A helical tyrosine, met by two heavy-chain loops at once, sits in the middle of this site on the enterocin A immunity protein of Lactobacillales. The binder is an antibody Fv.

Target sequence: MKAAETDPRKQAQQLIHDLYNRLIKRENPPETVTDITDVLLQVYRKLDNEKNPAALVNRLVNYIYRVGFDNKVHFDKAEEQLIIDLGTISNRAGFNGVYRSDAGNKAQFYSVFDR

Starting design: VH: EVQLVESGGGLVQPGGSLRLSCAASGYTSHRSTDNWVRQAPGKGLEWVGEIKLKSISETTHYAESVKGRFTISRDDSKNSLYLQMNSLKTEDTAVYYCARFVFTIPKPDDDDDGLDPWGQGTTVTVSS VL: DIVMTQTPLSLSVTPGQPASISCKSSQSLVDSNGFTRLNWVLQKPGQSPQRLIYEVKYRSSGVPDRFSGSGSGTDFTLKISRVEAEDVGVYYCMQLLSYVTFGQGTKLEIK

Predicted structure:
């Protein structure tokens, strides 16, 4: 248990699990929230074998903030803390994420075989 | 927290019609489907069909044994699920359950309470 | 349709002894995200069904740790390490990959 809690990969999966399970309990969520839960699911499984988990988690966090801002999604304090904690994991792993990517495009999280 | 309560069961002759209701309380999830499952006397569970929530697609799907005769619908304002049964046969005699199946991300020691609720069931008897 | 086949269909166990139930699917239950869509459901006498195990091996809240699930792809097993009187009922595996299909059920009784 404690060794798994210090592994950045498993720490990210824990946070993704917690965020996903909170967001799926929203009543009548907007499409943006359903897209976020789709992306959380993809990232959760991809982290099992991801060579650069910090980069993947950073892209996840940027996606969530971008689409949340663009579509005025409100996160409560607990949800926001989970997103902050995910961002902390990507920074702690030494990821230099100064990239300006197509952050709001969920397709970045799928391969052609994930359809 | 989520509770499902079926009603509308009864005795009906072959060829007749009956409408079952399922009143739900509590939250709904875009990762869930609402389902009807039946159990003939002394037999196992048989899936009847499903409906997805309106916020996703509101599509329905049915088991082959009831396709064309049964129709599932939802009233989101009342949080209610319905099963319209037409052209009933004696083999449709069963206890009918409504159930909500939700996909969550699993993990060990998960605090996943109250997911996948089932109702208490309502009995449909089709006989002459 | 995905066919789910359970064995045995009936099981009589002395209290304190283990029990094992097998479930086979006609095709893999792994979805496009890598999750395996196999649950176990228990129907106790006179009660509605309830989820016991989800995604092969994860116990629902309140399910004792004497229940364990295992398997992959098409072959799955539910084990009870020490059967107790409260465990009597009918156990169903169910697939949720392509709509829903139940196994035939396994009735567990106490000798």

Binder residues are marked HC (heavy chain) or LC (light chain), and unmarked residues belong to the target. Numbering is sequential along each chain. All structures and binding outcomes here are computed predictions, not measurements. Each mutant is compared with the baseline, the best design so far.

## Mutant 1: HC S55P

HC S55, in CDR-H2, only grazes target P29. The predicted effect of HC S55P is a large improvement, and it joins the baseline. The proline rests against T34, while LC N33 gains packing with Q42 and loses a backbone hydrogen bond to R45. Proline may help by stiffening the loop and adding nonpolar surface.

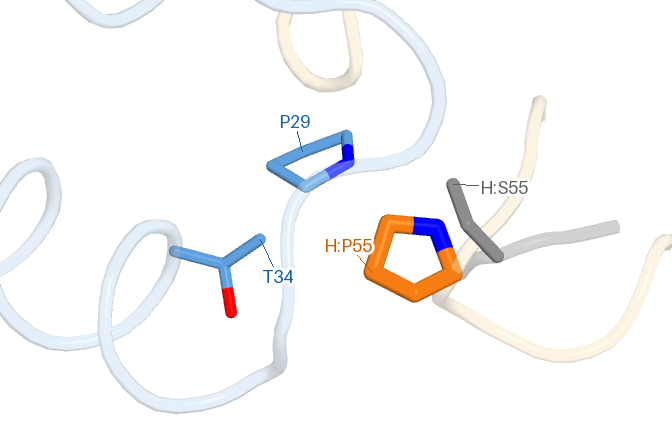
HC S55P near P29 and T34, with the old side chain gray, the new one orange and target residues blue. These views use one predicted model apiece and draw its polar contacts as dashes; the discussion ignores those that don't recur across predictions.

## Mutant 2: HC K107N

HC K107, in CDR-H3, lies along Q14 and H17. With HC K107N, predicted affinity is severely compromised. No reliable pose emerges, but asparagine may be too short to cover both residues.

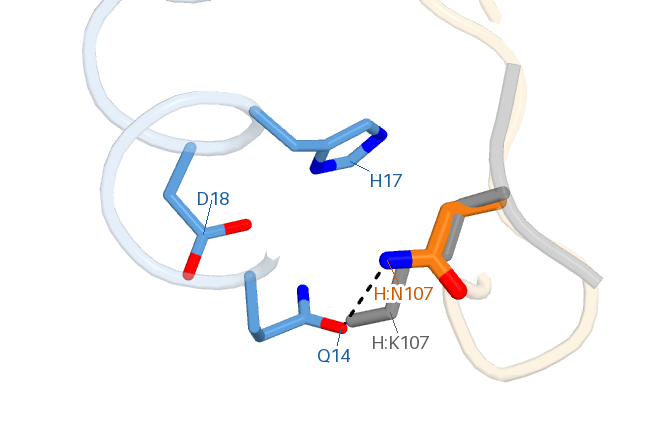
HC K107N beside Q14, H17 and D18.

## Mutant 3: HC F103M, HC I105N

In CDR-H3, HC F103 touches L41 and makes a backbone hydrogen bond to Y20. HC I105 makes one to H17 and nestles among H17, Y20, L41 and Y44. With methionine and asparagine in their respective places, modelled binding is far worse than the baseline's. The pose is uncertain. Burying a polar amide is plausibly costly, though either mutation could be responsible.

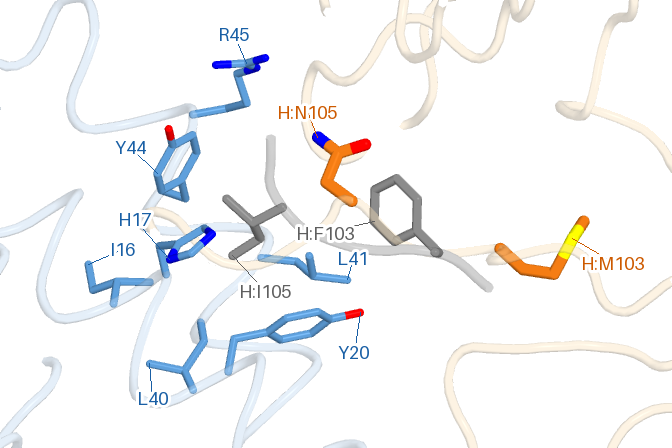
HC F103M and HC I105N overlaid on the earlier pose, near H17, Y20, L41 and Y44.

## Mutant 4: HC H30Y, LC F35R

HC H30, in CDR-H1, contacts I24, P29 and T34 and hydrogen-bonds to T37. LC F35, in CDR-L1, covers L41, Y44 and R45. Together, HC H30Y and LC F35R produce a large predicted loss in binding, with no dependable pose. Tyrosine may crowd its neighbors, or arginine may repel R45.

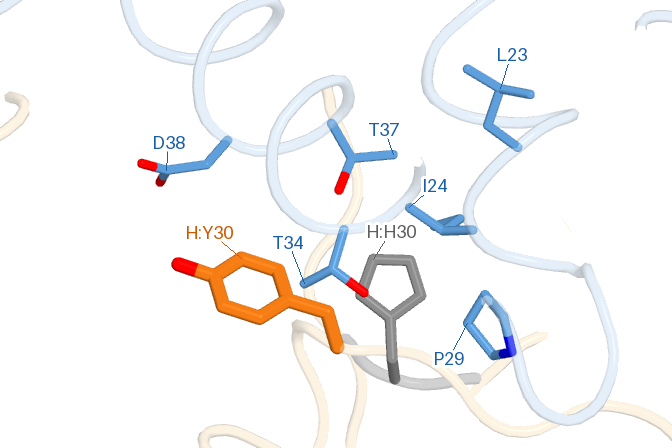
HC H30Y among I24, P29, T34 and T37.

## Mutant 5: LC F35S

LC F35S removes the ring lying against L41, Y44 and R45. The expected result is a severe impairment. The complex is not confidently modelled, but serine presumably leaves this patch uncovered.

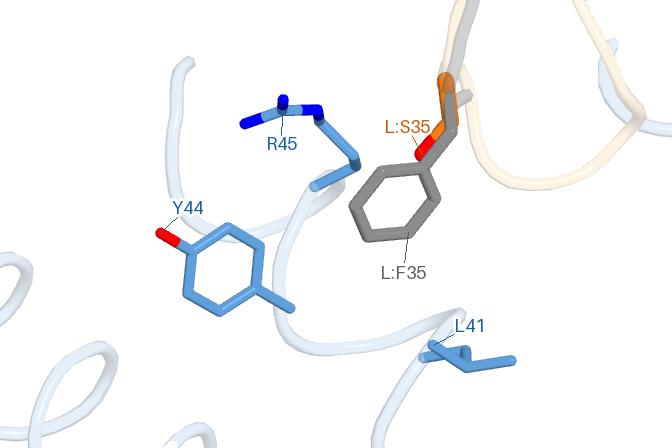
LC F35S overlaid on the earlier pose, beside L41, Y44 and R45.

## Mutant 6: HC P106Y, LC N33L

HC P106, in CDR-H3, makes a backbone hydrogen bond to Y44, and LC N33, in CDR-L1, leans on L41 and Q42. Introducing HC P106Y and LC N33L gives a much weaker computed affinity and an unsettled pose. Losing proline may loosen CDR-H3, although the two effects cannot be separated.

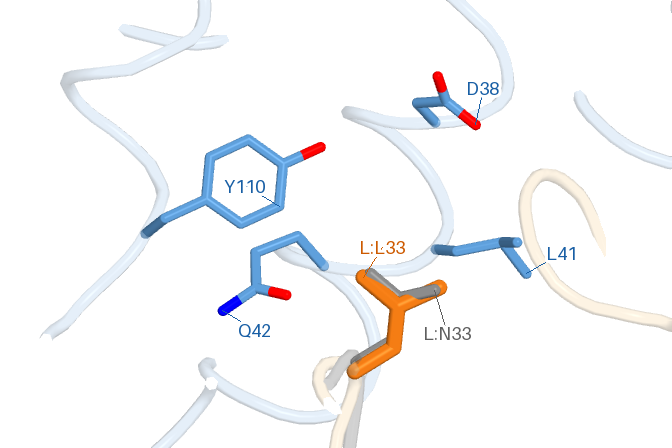
LC N33L overlaid on the earlier pose, near D38, L41 and Q42.

## Mutant 7: HC I105F

HC I105F enlarges the side chain held by H17, Y20, L41 and Y44. Against the baseline, its binding is predicted to be far worse. No trustworthy pose results, and the ring may simply not fit this hollow.

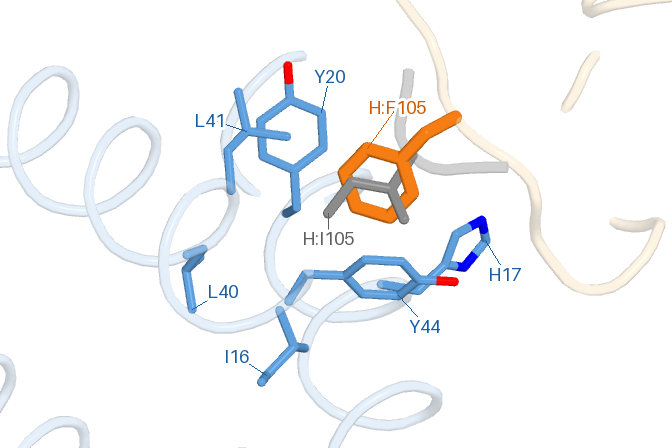
HC I105F among H17, Y20, L41 and Y44.

## Mutant 8: HC S29N, LC S32D

HC S29, in CDR-H1, hydrogen-bonds to the backbone of I24, while LC S32, in CDR-L1, skims Q42 and D114. Adding HC S29N and LC S32D produces a steep loss in modelled binding and leaves the placement uncertain. Asparagine may disrupt the short hydrogen bond, or aspartate may repel D114.

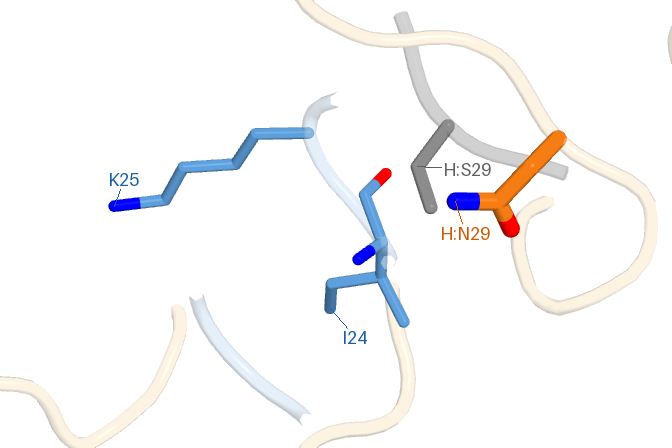
HC S29N overlaid on the earlier pose, beside I24 and K25.

## Mutant 9: HC R31K, LC G34R

HC R31, in CDR-H1, touches Y20 and I24, hydrogen-bonds to T37 and forms a salt bridge with D38. LC G34, in CDR-L1, hardly reaches R45. HC R31K with LC G34R is a predicted improvement, and both are carried forward.

Lysine keeps the salt bridge and adds contact with L41, but gives up the T37 hydrogen bond. The new arginine lies against R45 and pairs with D114, while HC K107 loses contact with Q14. The added light-chain contacts may explain the gain, but neither mutation is tested alone.

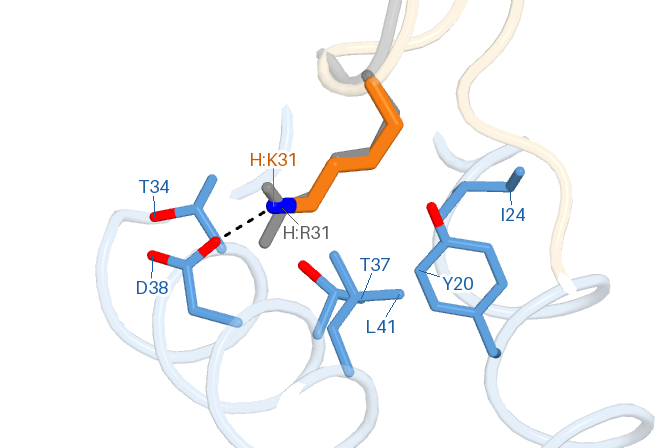
HC R31K near Y20, I24, T37, D38 and L41.

## Mutant 10: HC D109G, LC F35I

HC D109, in CDR-H3, forms a salt bridge with K10, and LC F35 still covers L41, Y44 and R45. With HC D109G and LC F35I, expected affinity is badly compromised. There is no reliable structure to show whether the missing charge or the missing ring matters more.

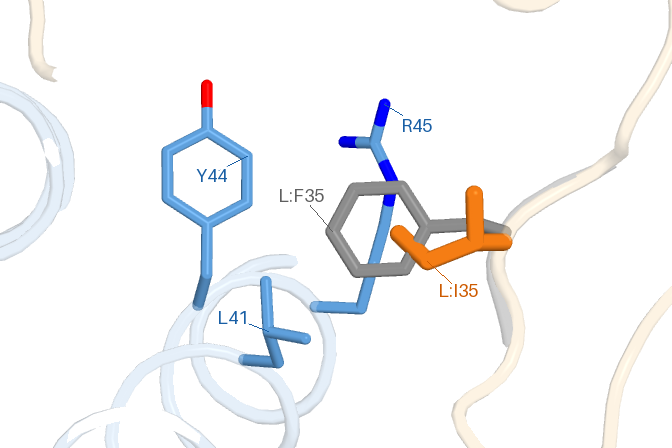
LC F35I overlaid on the earlier pose, facing L41, Y44 and R45.

## Mutant 11: HC P106E, HC P108D

HC P106 meets Y44 through packing and a backbone hydrogen bond, and HC P108 rests on K10, Q13 and Q14. The mutant with glutamate and aspartate there is predicted to bind far worse, and its pose is doubtful. Two more acids in an already acidic CDR-H3, at the expense of two prolines, may unsettle the loop.

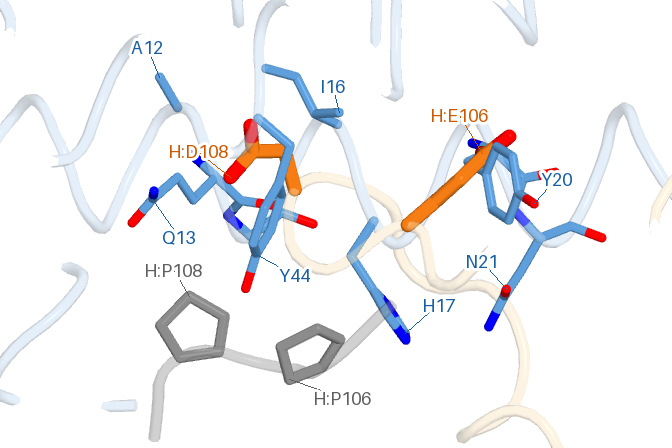
HC P106E and HC P108D overlaid on the earlier pose, near Q13, Q14, H17 and Y44.

## Mutant 12: LC F35L

LC F35L swaps the ring on L41, Y44 and R45 for an aliphatic side chain. It produces a large loss in computed binding, without a credible pose. Since serine also fares badly, the patch seems to need a broad aromatic face.

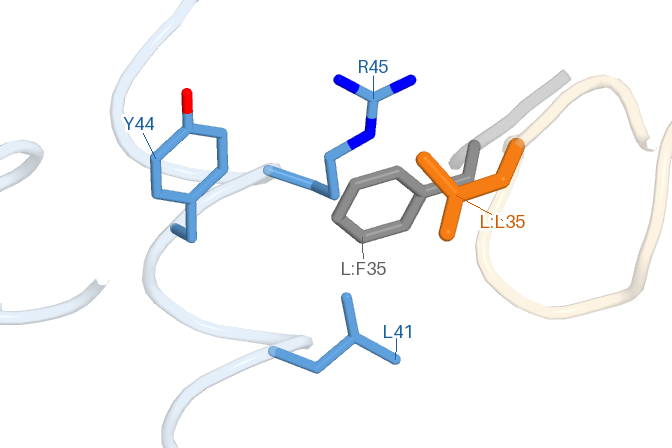
LC F35L against L41, Y44 and R45.

## Mutant 13: HC S29W, LC S32K

HC S29 bonds to the I24 backbone, and LC S32 brushes Q42 and D114. The forecast for HC S29W with LC S32K is a major impairment. Tryptophan lies on I24 and K25 without the hydrogen bond, and lysine scarcely meets D114. Also lost are HC H30's packing with T37, HC P106's backbone bond to Y44 and LC R34's salt bridge with D114. The added bulk may shift the whole interface.

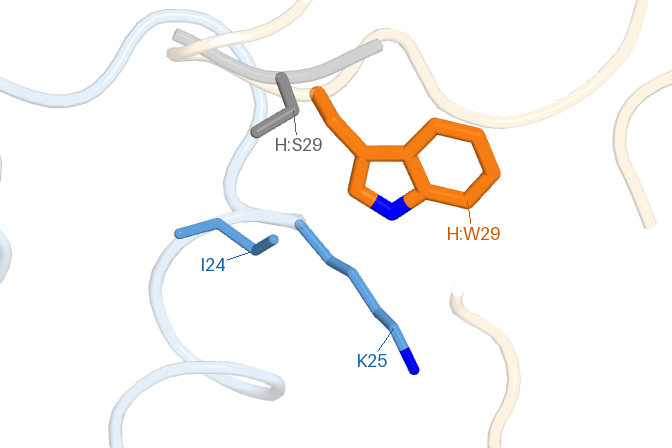
HC S29W beside I24 and K25.

## Mutant 14: HC T28D

HC T28, in CDR-H1, makes only glancing contact with I24, K25, R26 and E27. HC T28D gives a sharply reduced predicted affinity and no dependable pose. Such light contacts do not explain the loss, though repulsion from E27 is possible.

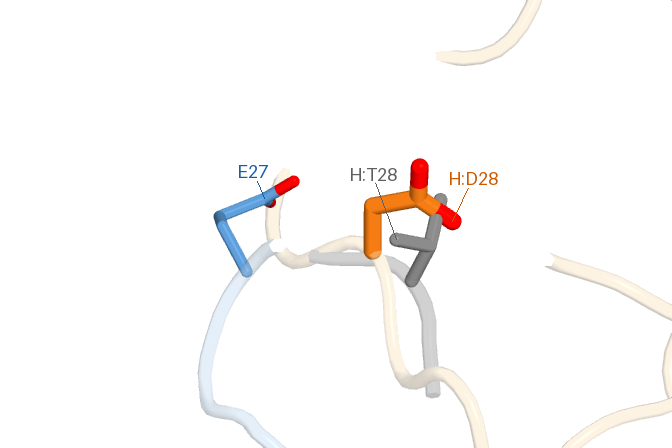
HC T28D overlaid on the earlier pose, near E27.

## Mutant 15: HC I105T

HC I105T makes the side chain among H17, Y20, L41 and Y44 smaller and more polar. Its modelled binding is far worse than the baseline's, and its placement is unclear. Alongside phenylalanine and asparagine, this suggests that both isoleucine's shape and its hydrophobicity matter.

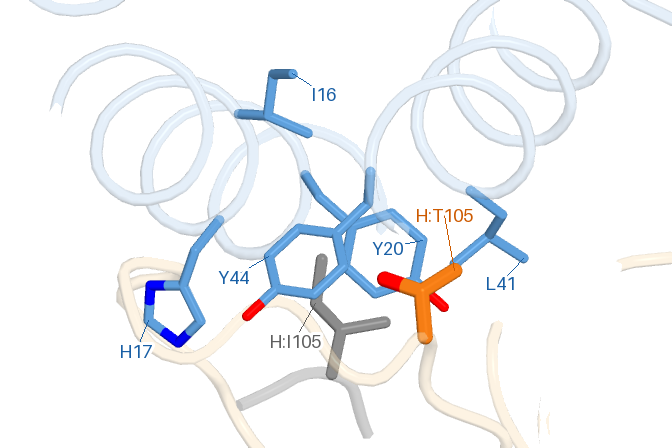
HC I105T overlaid on the earlier pose, among H17, Y20, L41 and Y44.

## Mutant 16: HC D113Y

HC D113, in CDR-H3, hydrogen-bonds to N21. HC D113Y produces a heavy loss in predicted binding. The geometry is uncertain, but tyrosine probably forfeits that bond and may crowd the loop.

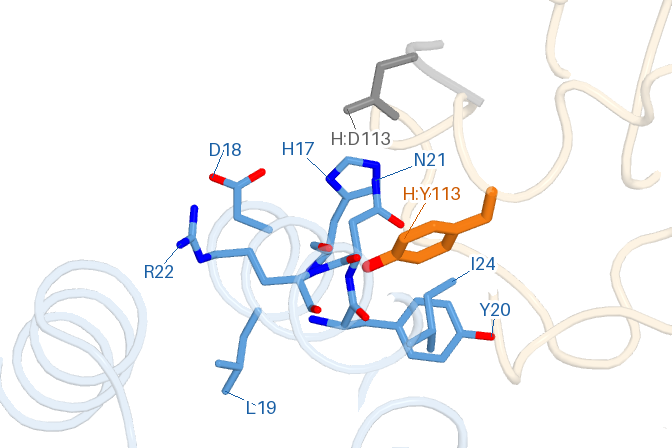
HC D113Y near H17, Y20 and N21.

## Mutant 17: LC N33Y

In this baseline, LC N33 sits just within reach of L41, Q42 and R45. LC N33Y is a predicted improvement and is kept. Tyrosine settles against L41 and Q42 and hydrogen-bonds to D38, although LC R34 loses its salt bridge with D114. The gain likely comes from a long ring with a polar tip, which the leucine in mutant 6 lacks.

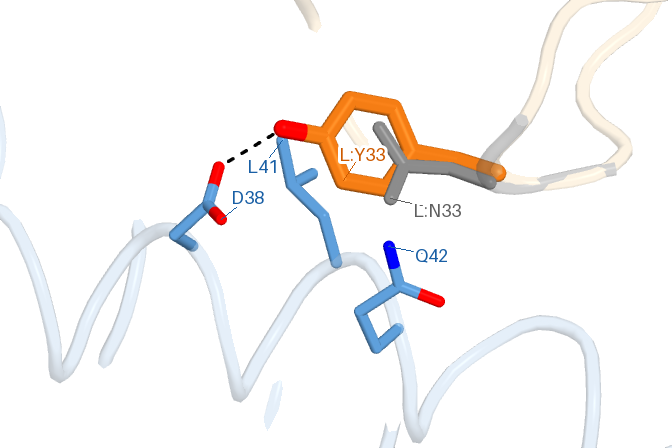
LC N33Y beside D38, L41 and Q42.

## What the target wants

The best design combines HC R31K, HC S55P, LC N33Y and LC G34R. It is predicted to bind far better than the start, with a confidently modelled interface.

Final design: VH: EVQLVESGGGLVQPGGSLRLSCAASGYTSHKSTDNWVRQAPGKGLEWVGEIKLKPISETTHYAESVKGRFTISRDDSKNSLYLQMNSLKTEDTAVYYCARFVFTIPKPDDDDDGLDPWGQGTTVTVSS VL: DIVMTQTPLSLSVTPGQPASISCKSSQSLVDSYRFTRLNWVLQKPGQSPQRLIYEVKYRSSGVPDRFSGSGSGTDFTLKISRVEAEDVGVYYCMQLLSYVTFGQGTKLEIK

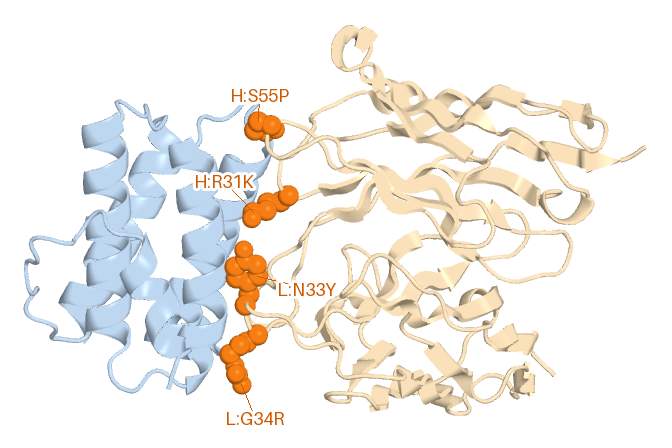
The final complex, with the target pale blue, the binder pale orange and side chains that differ from the start as orange spheres.

The predictions favor a closely fitted nonpolar core: isoleucine at HC 105 among H17, Y20, L41 and Y44, and phenylalanine at LC 35 over L41, Y44 and R45. Single mutations also support proline at HC 55, which ends up against P29, and tyrosine at LC 33, reaching D38. HC K31, bridging to D38, and LC R34, lying on R45, are favored as a pair.

The predictions argue against resizing either core residue or making it polar, shortening HC K107, putting a bulky ring at HC 113, or placing an acid at HC 28. HC S29, HC H30, HC F103, HC D109, LC S32 and the CDR-H3 prolines also seem worth keeping, though that evidence comes only from double mutants.